Mutational analysis of a minibinder against a Rhabditida protein-serine/threonine phosphatase

The target was a protein-serine/threonine phosphatase from Rhabditida, possibly a single domain of the full protein.

Target sequence: MSRIGVFGQISEITNHLFLSGAGCLKPEKIRQKQIVFIVNATTEEPNSYIQGVEYMKVRIDDHPFARIQDYFDQVADKIKAVKDRGGRTLVHCMAGVSRSASLVMIYLVKHERMTLRQAYHFVRSARPVIRPNVGFWKQMVDYEKRFRGE

Starting binder sequence: DLEEEINEMKEILLDDDVEDEEEREEARANMDAAIEEILAEAALLPTPEERYRYANDKFYEALDEIEASQ

All structures and outcomes described here were predicted by computation, and none was measured experimentally.

Trial 1 introduced Y60E into the third helix of the starting binder and was predicted to diminish binding sharply. The tyrosine had rested against target R131 and formed hydrogen bonds with target W137 and the backbone of target P132. With glutamate, the binder could not be placed reliably. A negative charge near an arginine was apparently no substitute for the ring and its hydroxyl.

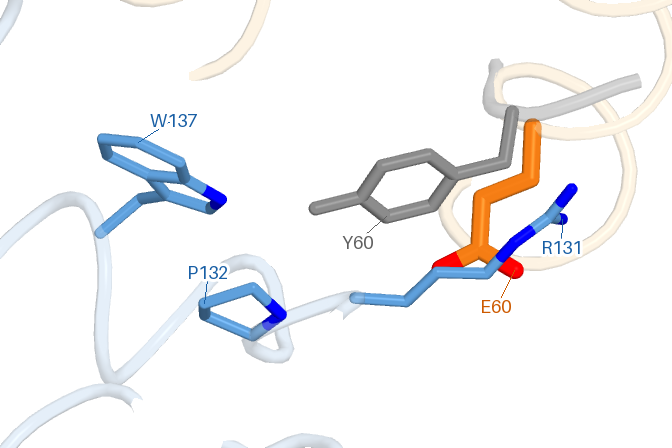
Y60E, overlaid on the earlier pose, is shown with target R131, P132 and W137, with the old side chain in gray, the new one in orange and target residues in blue. These views use one predicted model apiece and draw its polar contacts as dashes; the text goes by what most predictions agree on, which may be fewer bonds.

In trial 2, the mutation was E49K, also in the third helix, and the predicted effect was negative. Both side chains lay against target H63, but only glutamate formed a hydrogen bond with it. A carboxylate can accept a hydrogen bond from histidine whereas a charged lysine cannot, which may explain the loss.

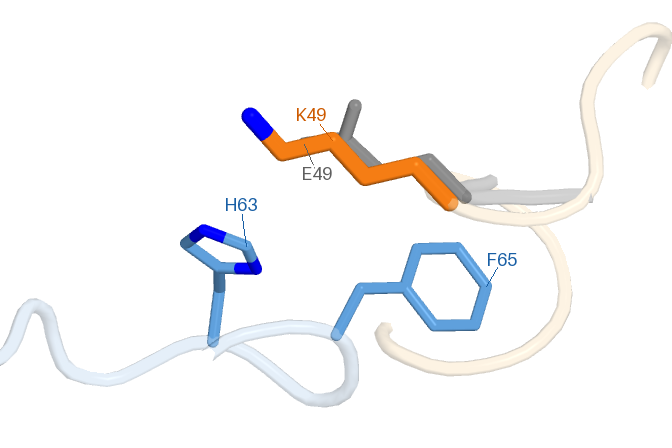
E49K is shown with target H63 and F65.

Trial 3 tested N56H, which was predicted to diminish binding. The asparagine, midway along the third helix, had fitted against target N133 and V134 and hydrogen-bonded to the V134 backbone. Histidine contacted target R131 and N133 instead and lost both interactions with V134. Its ring probably could not reproduce the geometry of the small amide.

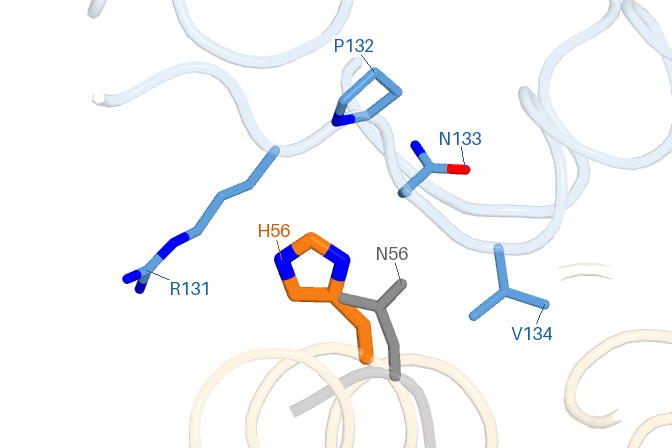
N56H is shown with target R131, P132, N133 and V134.

Trial 4 combined N56H with D64E, and the predicted effect was negative. The histidine behaved as before. Binder D64, further along the same helix, had made no consistent contact, while the longer glutamate formed salt bridges with target R3 and R131. These were not enough to make up for the histidine.

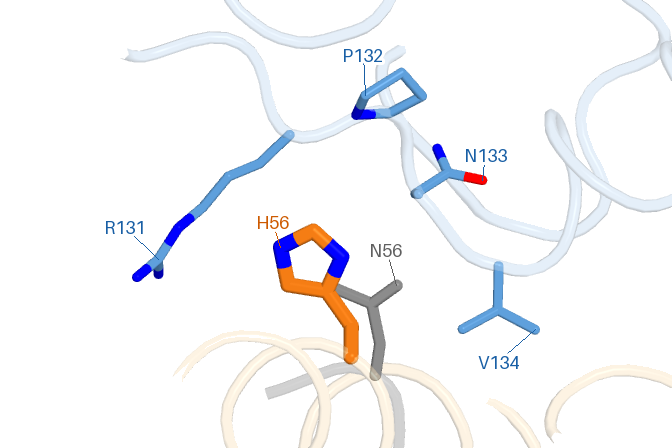
N56H from the double mutant is shown with target R131, P132, N133 and V134.

For trial 5, E8K and Y60F were introduced together and were predicted to diminish binding greatly. Binder E8, in the first helix, had formed a salt bridge with target K145, and lysine put two positive charges side by side. Phenylalanine still lay against target R131 but, lacking a hydroxyl, lost the hydrogen bonds to target P132 and W137. Either mutation could have been responsible.

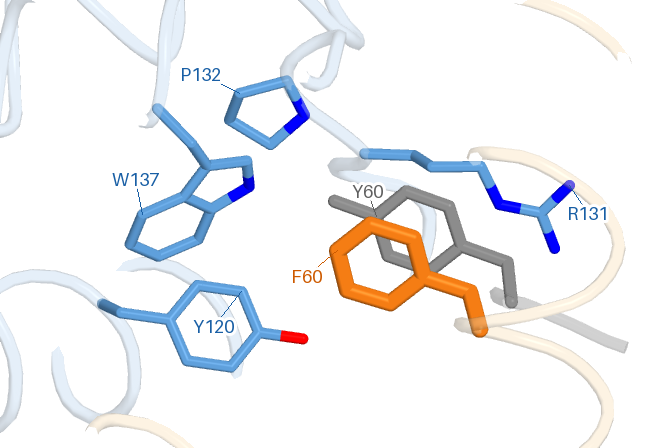
Y60F is shown with target Y120, R131, P132 and W137.

The mutations in trial 6, Y52F and D64W, had a negative predicted effect. At binder position 52 in the third helix, phenylalanine kept the tyrosine's contacts with the nonpolar target residues P64, F65 and V134. The tryptophan gained contact with target R3 and R131. The contacts offered no clear explanation for the decline.

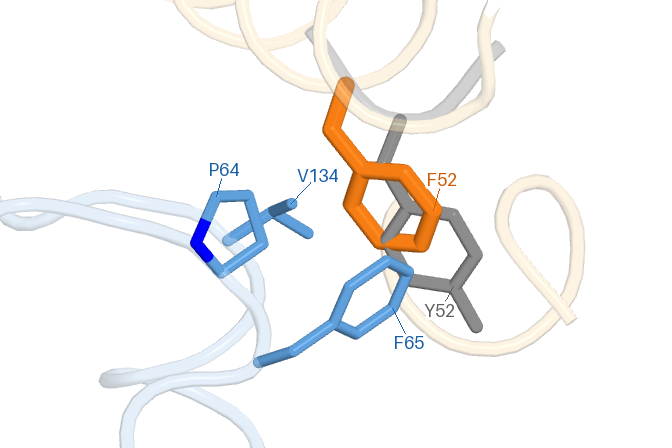
Y52F is shown with target P64, F65 and V134.

Trial 7 introduced R53Q and was predicted to boost binding. The arginine, in the third helix, had leaned on target P64, which glutamine only grazed, so added contact did not explain the gain. Removing a positive charge facing a target surface that included R131 may have helped. This variant became the current lead, and R53Q was carried forward.

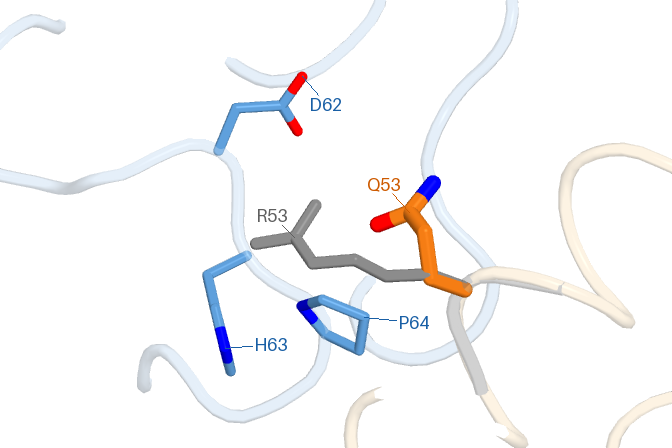
R53Q is shown with target D62, H63 and P64.

With Y60R in trial 8, the predicted effect was strongly negative. The tyrosine's contacts with target R131, P132 and W137 gave way to a complex with no dependable arrangement. Since glutamate had fared similarly, the likely problem was the loss of the hydroxyl-bearing ring, whichever charge replaced it.

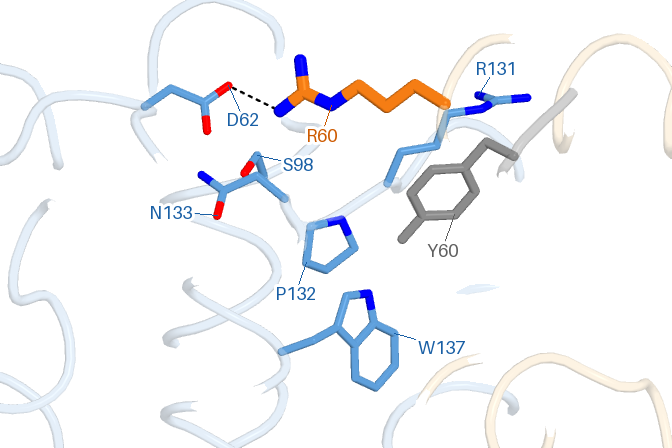
Y60R is shown with target D62, S98, R131, P132, N133 and W137.

Trial 9 made the mutation E67D near the end of the third helix, which was predicted to diminish binding. Both residues formed a salt bridge with target R124, leaving the result unexplained by contacts. Aspartate's shorter reach or lower helix propensity could have contributed.

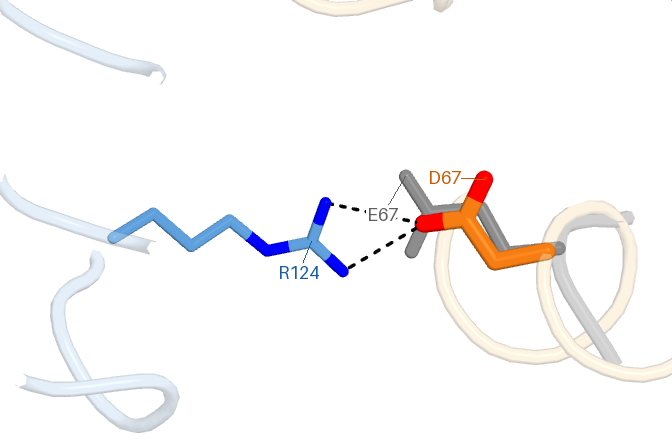
E67D is shown with target R124.

In trial 10, I6L was paired with N56L, and the predicted effect was strongly negative. Binder position 6, in the first helix, only brushed target V134 with either side chain, and binder E5 gained contact with that valine. L56 stayed against target N133 and V134 but could not make the hydrogen bond to the V134 backbone. That loss was the likelier cause, although it was not isolated.

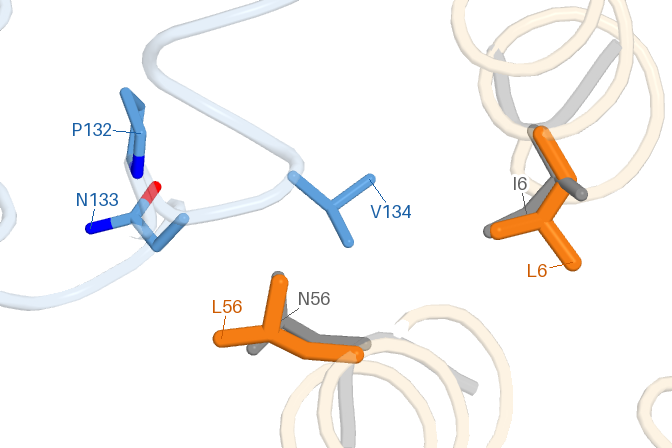
N56L and I6L are shown with target P132, N133 and V134.

Trial 11 joined M9L with Y52F and was predicted to diminish binding substantially. Binder M9, in the first helix, had spanned target V134 and W137, whereas leucine reached only W137. F52 again preserved the contacts with target P64, F65 and V134. The longer, more flexible methionine may have filled its site better, but a cost from Y52F could not be excluded.

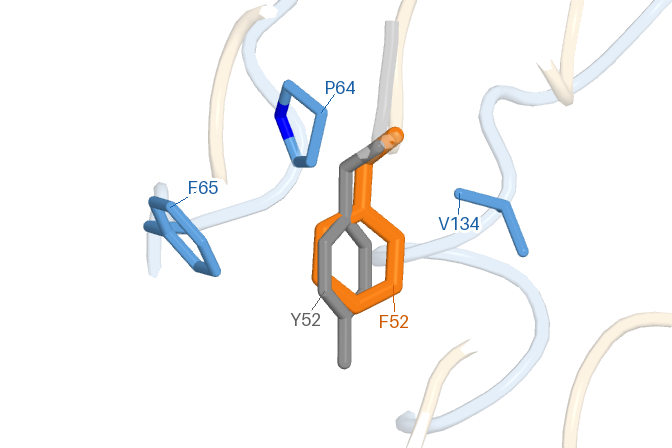
Y52F from this double mutant is shown with target P64, F65 and V134.

M9K and L13G, tested together in trial 12, had a large negative predicted effect. Binder M9 had covered target V134 and W137, and binder L13, a helical turn away, had covered target Y120 and W137. The variant yielded no trustworthy binding mode. Placing a charge on this hydrophobic patch and replacing leucine with helix-weakening glycine were both plausible causes.

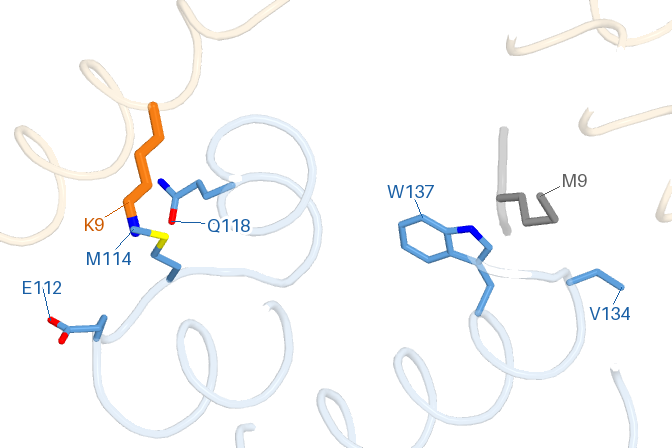
M9K, overlaid on the earlier pose, is shown with target E112, M114, Q118, V134 and W137.

Trial 13 introduced E11P and I12V into the first helix, and the pair was predicted to diminish binding markedly. Proline retained the backbone hydrogen bond to target R117. Valine still contacted target L116, R117 and W137 but lost the isoleucine's backbone hydrogen bond to R117. Elsewhere, binder E8 came close to the similarly charged target D142, and binder P48 lost contact with target F65. Such distant changes suggested a shift of the binder, perhaps because proline distorted the helix.

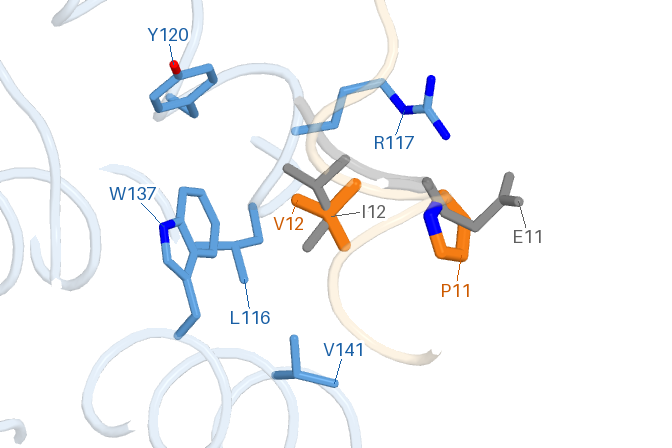
I12V and E11P are shown with target L116, R117, Y120, W137 and V141.

For E11D with E67S in trial 14, the predicted effect was negative. The backbone hydrogen bond from binder position 11 to target R117 disappeared, as did the salt bridge from binder position 67 to target R124. Neither shorter residue kept a stable contact, and their contributions could not be separated.

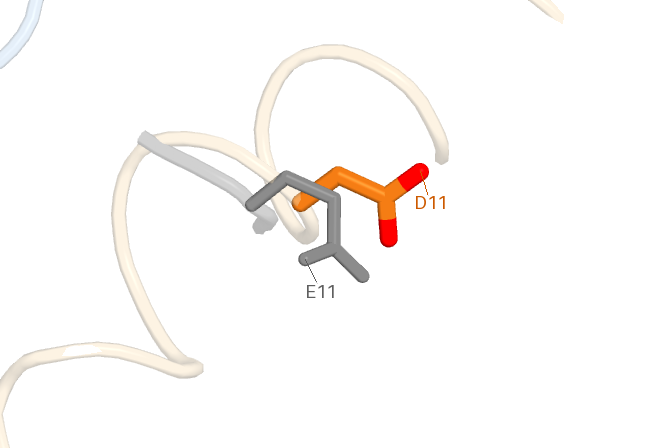
E11D is shown with no target residue close enough to be drawn.

Trial 15 combined L13M and N56I and was predicted to diminish binding greatly. Methionine preserved the leucine's contacts with target Y120 and W137. Isoleucine remained against target N133 and V134 but lacked the hydrogen bond to the V134 backbone. That bond had also been missing with histidine and leucine at position 56, making N56I the more probable cause.

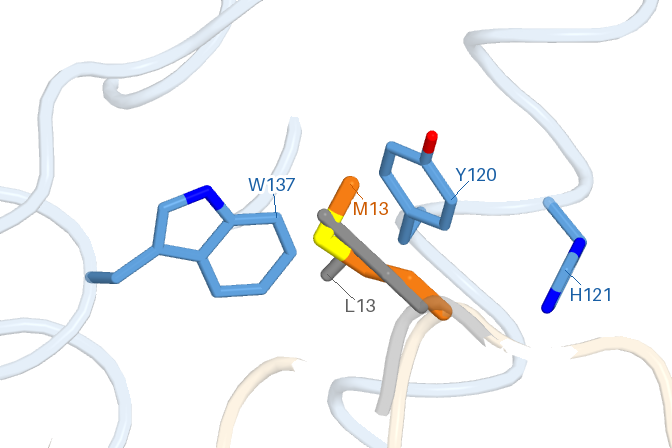
L13M is shown with target Y120, H121 and W137.

In trial 16, E5Q in the first helix had a negative predicted effect. Glutamine lay against target K138 as glutamate had, while binder N56 no longer nestled against target V134. Although E5 had formed no salt bridge, its attraction to the lysine may have helped to seat the binder.

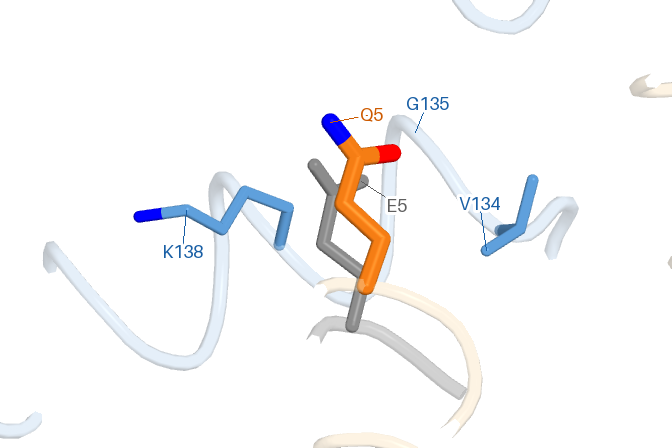
E5Q is shown with target V134, G135 and K138.

Trial 17 introduced N56V and Y60D, which were predicted to diminish binding severely. The original residues had hydrogen-bonded to the backbone of target V134 and P132, respectively, and the tyrosine also to target W137. Without them, the binder's position was uncertain. The result matched earlier substitutions at both sites but did not distinguish between them.

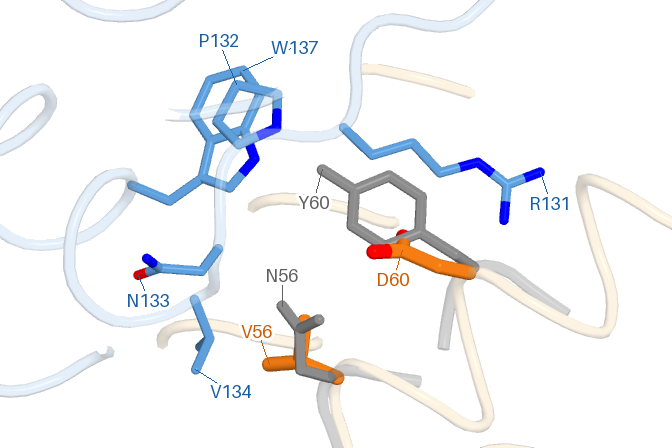
Y60D and N56V, overlaid on the earlier pose, are shown with target R131, P132, N133, V134 and W137.

L13M and L63F were paired in trial 18, and the predicted effect was positive. M13 kept the contacts with target Y120 and W137. In the third helix, binder L63 had only grazed target Y120, and phenylalanine lightly touched both Y120 and target R124. The two side chains may have covered the area around Y120 more fully, but neither could be credited alone. Both mutations joined R53Q in the current lead.

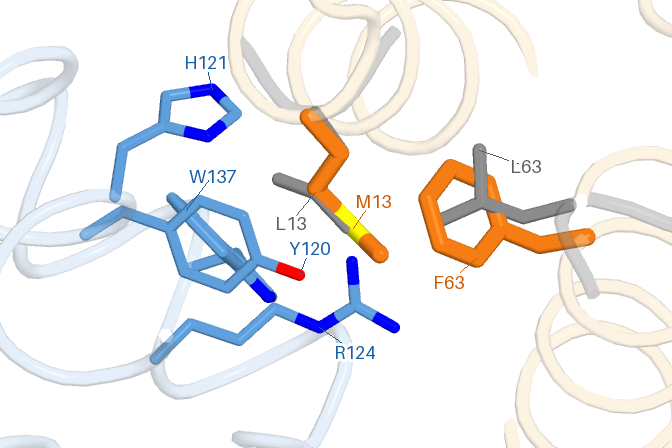
L13M and L63F are shown with target Y120, H121, R124 and W137.

Trial 19 tested Y52M with F63V and was predicted to diminish binding sharply. In the current lead, binder Y52 contacted target P64 and F65; methionine kept these and added target V134. Valine lost the light contacts with target Y120 and R124, and binder P48 separated from target F65. Aromatic bulk may have mattered at either mutated position.

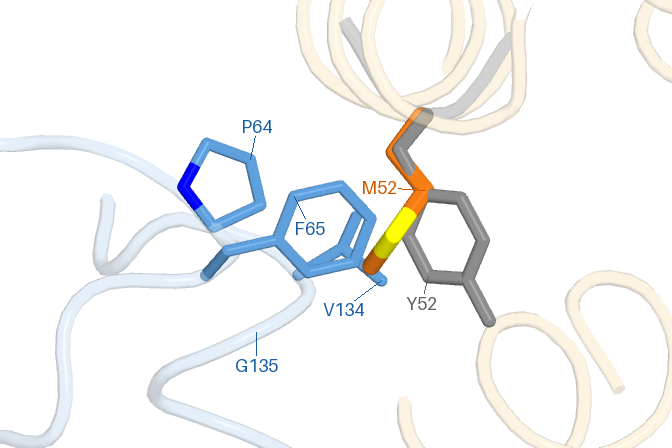
Y52M is shown with target P64, F65, V134 and G135.

The best design overall came from trial 18 and carried L13M, R53Q and L63F. Its interface was modelled with confidence, and its predicted binding was much better than that of the starting design.

Final binder sequence: DLEEEINEMKEIMLDDDVEDEEEREEARANMDAAIEEILAEAALLPTPEERYQYANDKFYEAFDEIEASQ

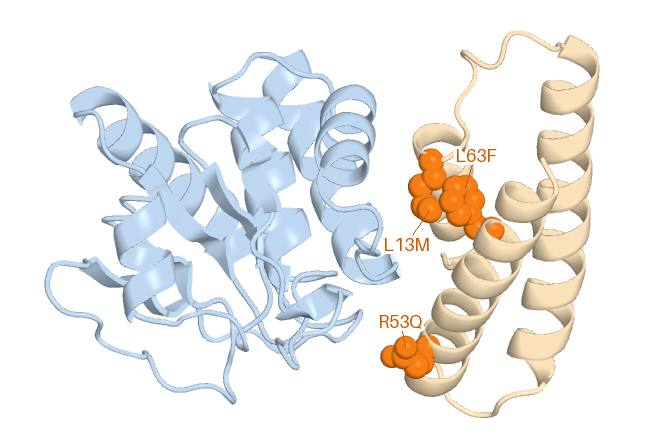
The final complex is shown with the target in pale blue, the binder in pale orange and the side chains that differ from the start as orange spheres.

Overall, the predictions favored a binder that gripped the target's R131–V134 loop through precise hydrogen bonds. Binder Y60 supplied a ring against target R131 and hydrogen bonds to target P132 and W137, while binder N56 supplied a small amide for the target V134 backbone. Every variant altering either residue fared worse, and charged replacements at position 60 were especially disfavored. Beside this loop, the target's V134, W137 and Y120 were best covered by hydrophobic side chains at binder positions 9, 12 and 13, with backbone hydrogen bonds holding target R117. The favored design also had tyrosine at binder position 52 against target P64 and F65, and phenylalanine at position 63, although these preferences rested on paired mutations.

Around this core, the predictions favored glutamates at binder positions 5, 49 and 67, facing target K138, H63 and R124, and neutral glutamine over arginine at position 53. Glutamate at binder position 8 complemented target K145. They argued against reversing or removing these negative charges, shortening the hydrophobic side chains, or placing proline or glycine in the first helix. Added contacts at binder position 64 did not offset the changes that accompanied them.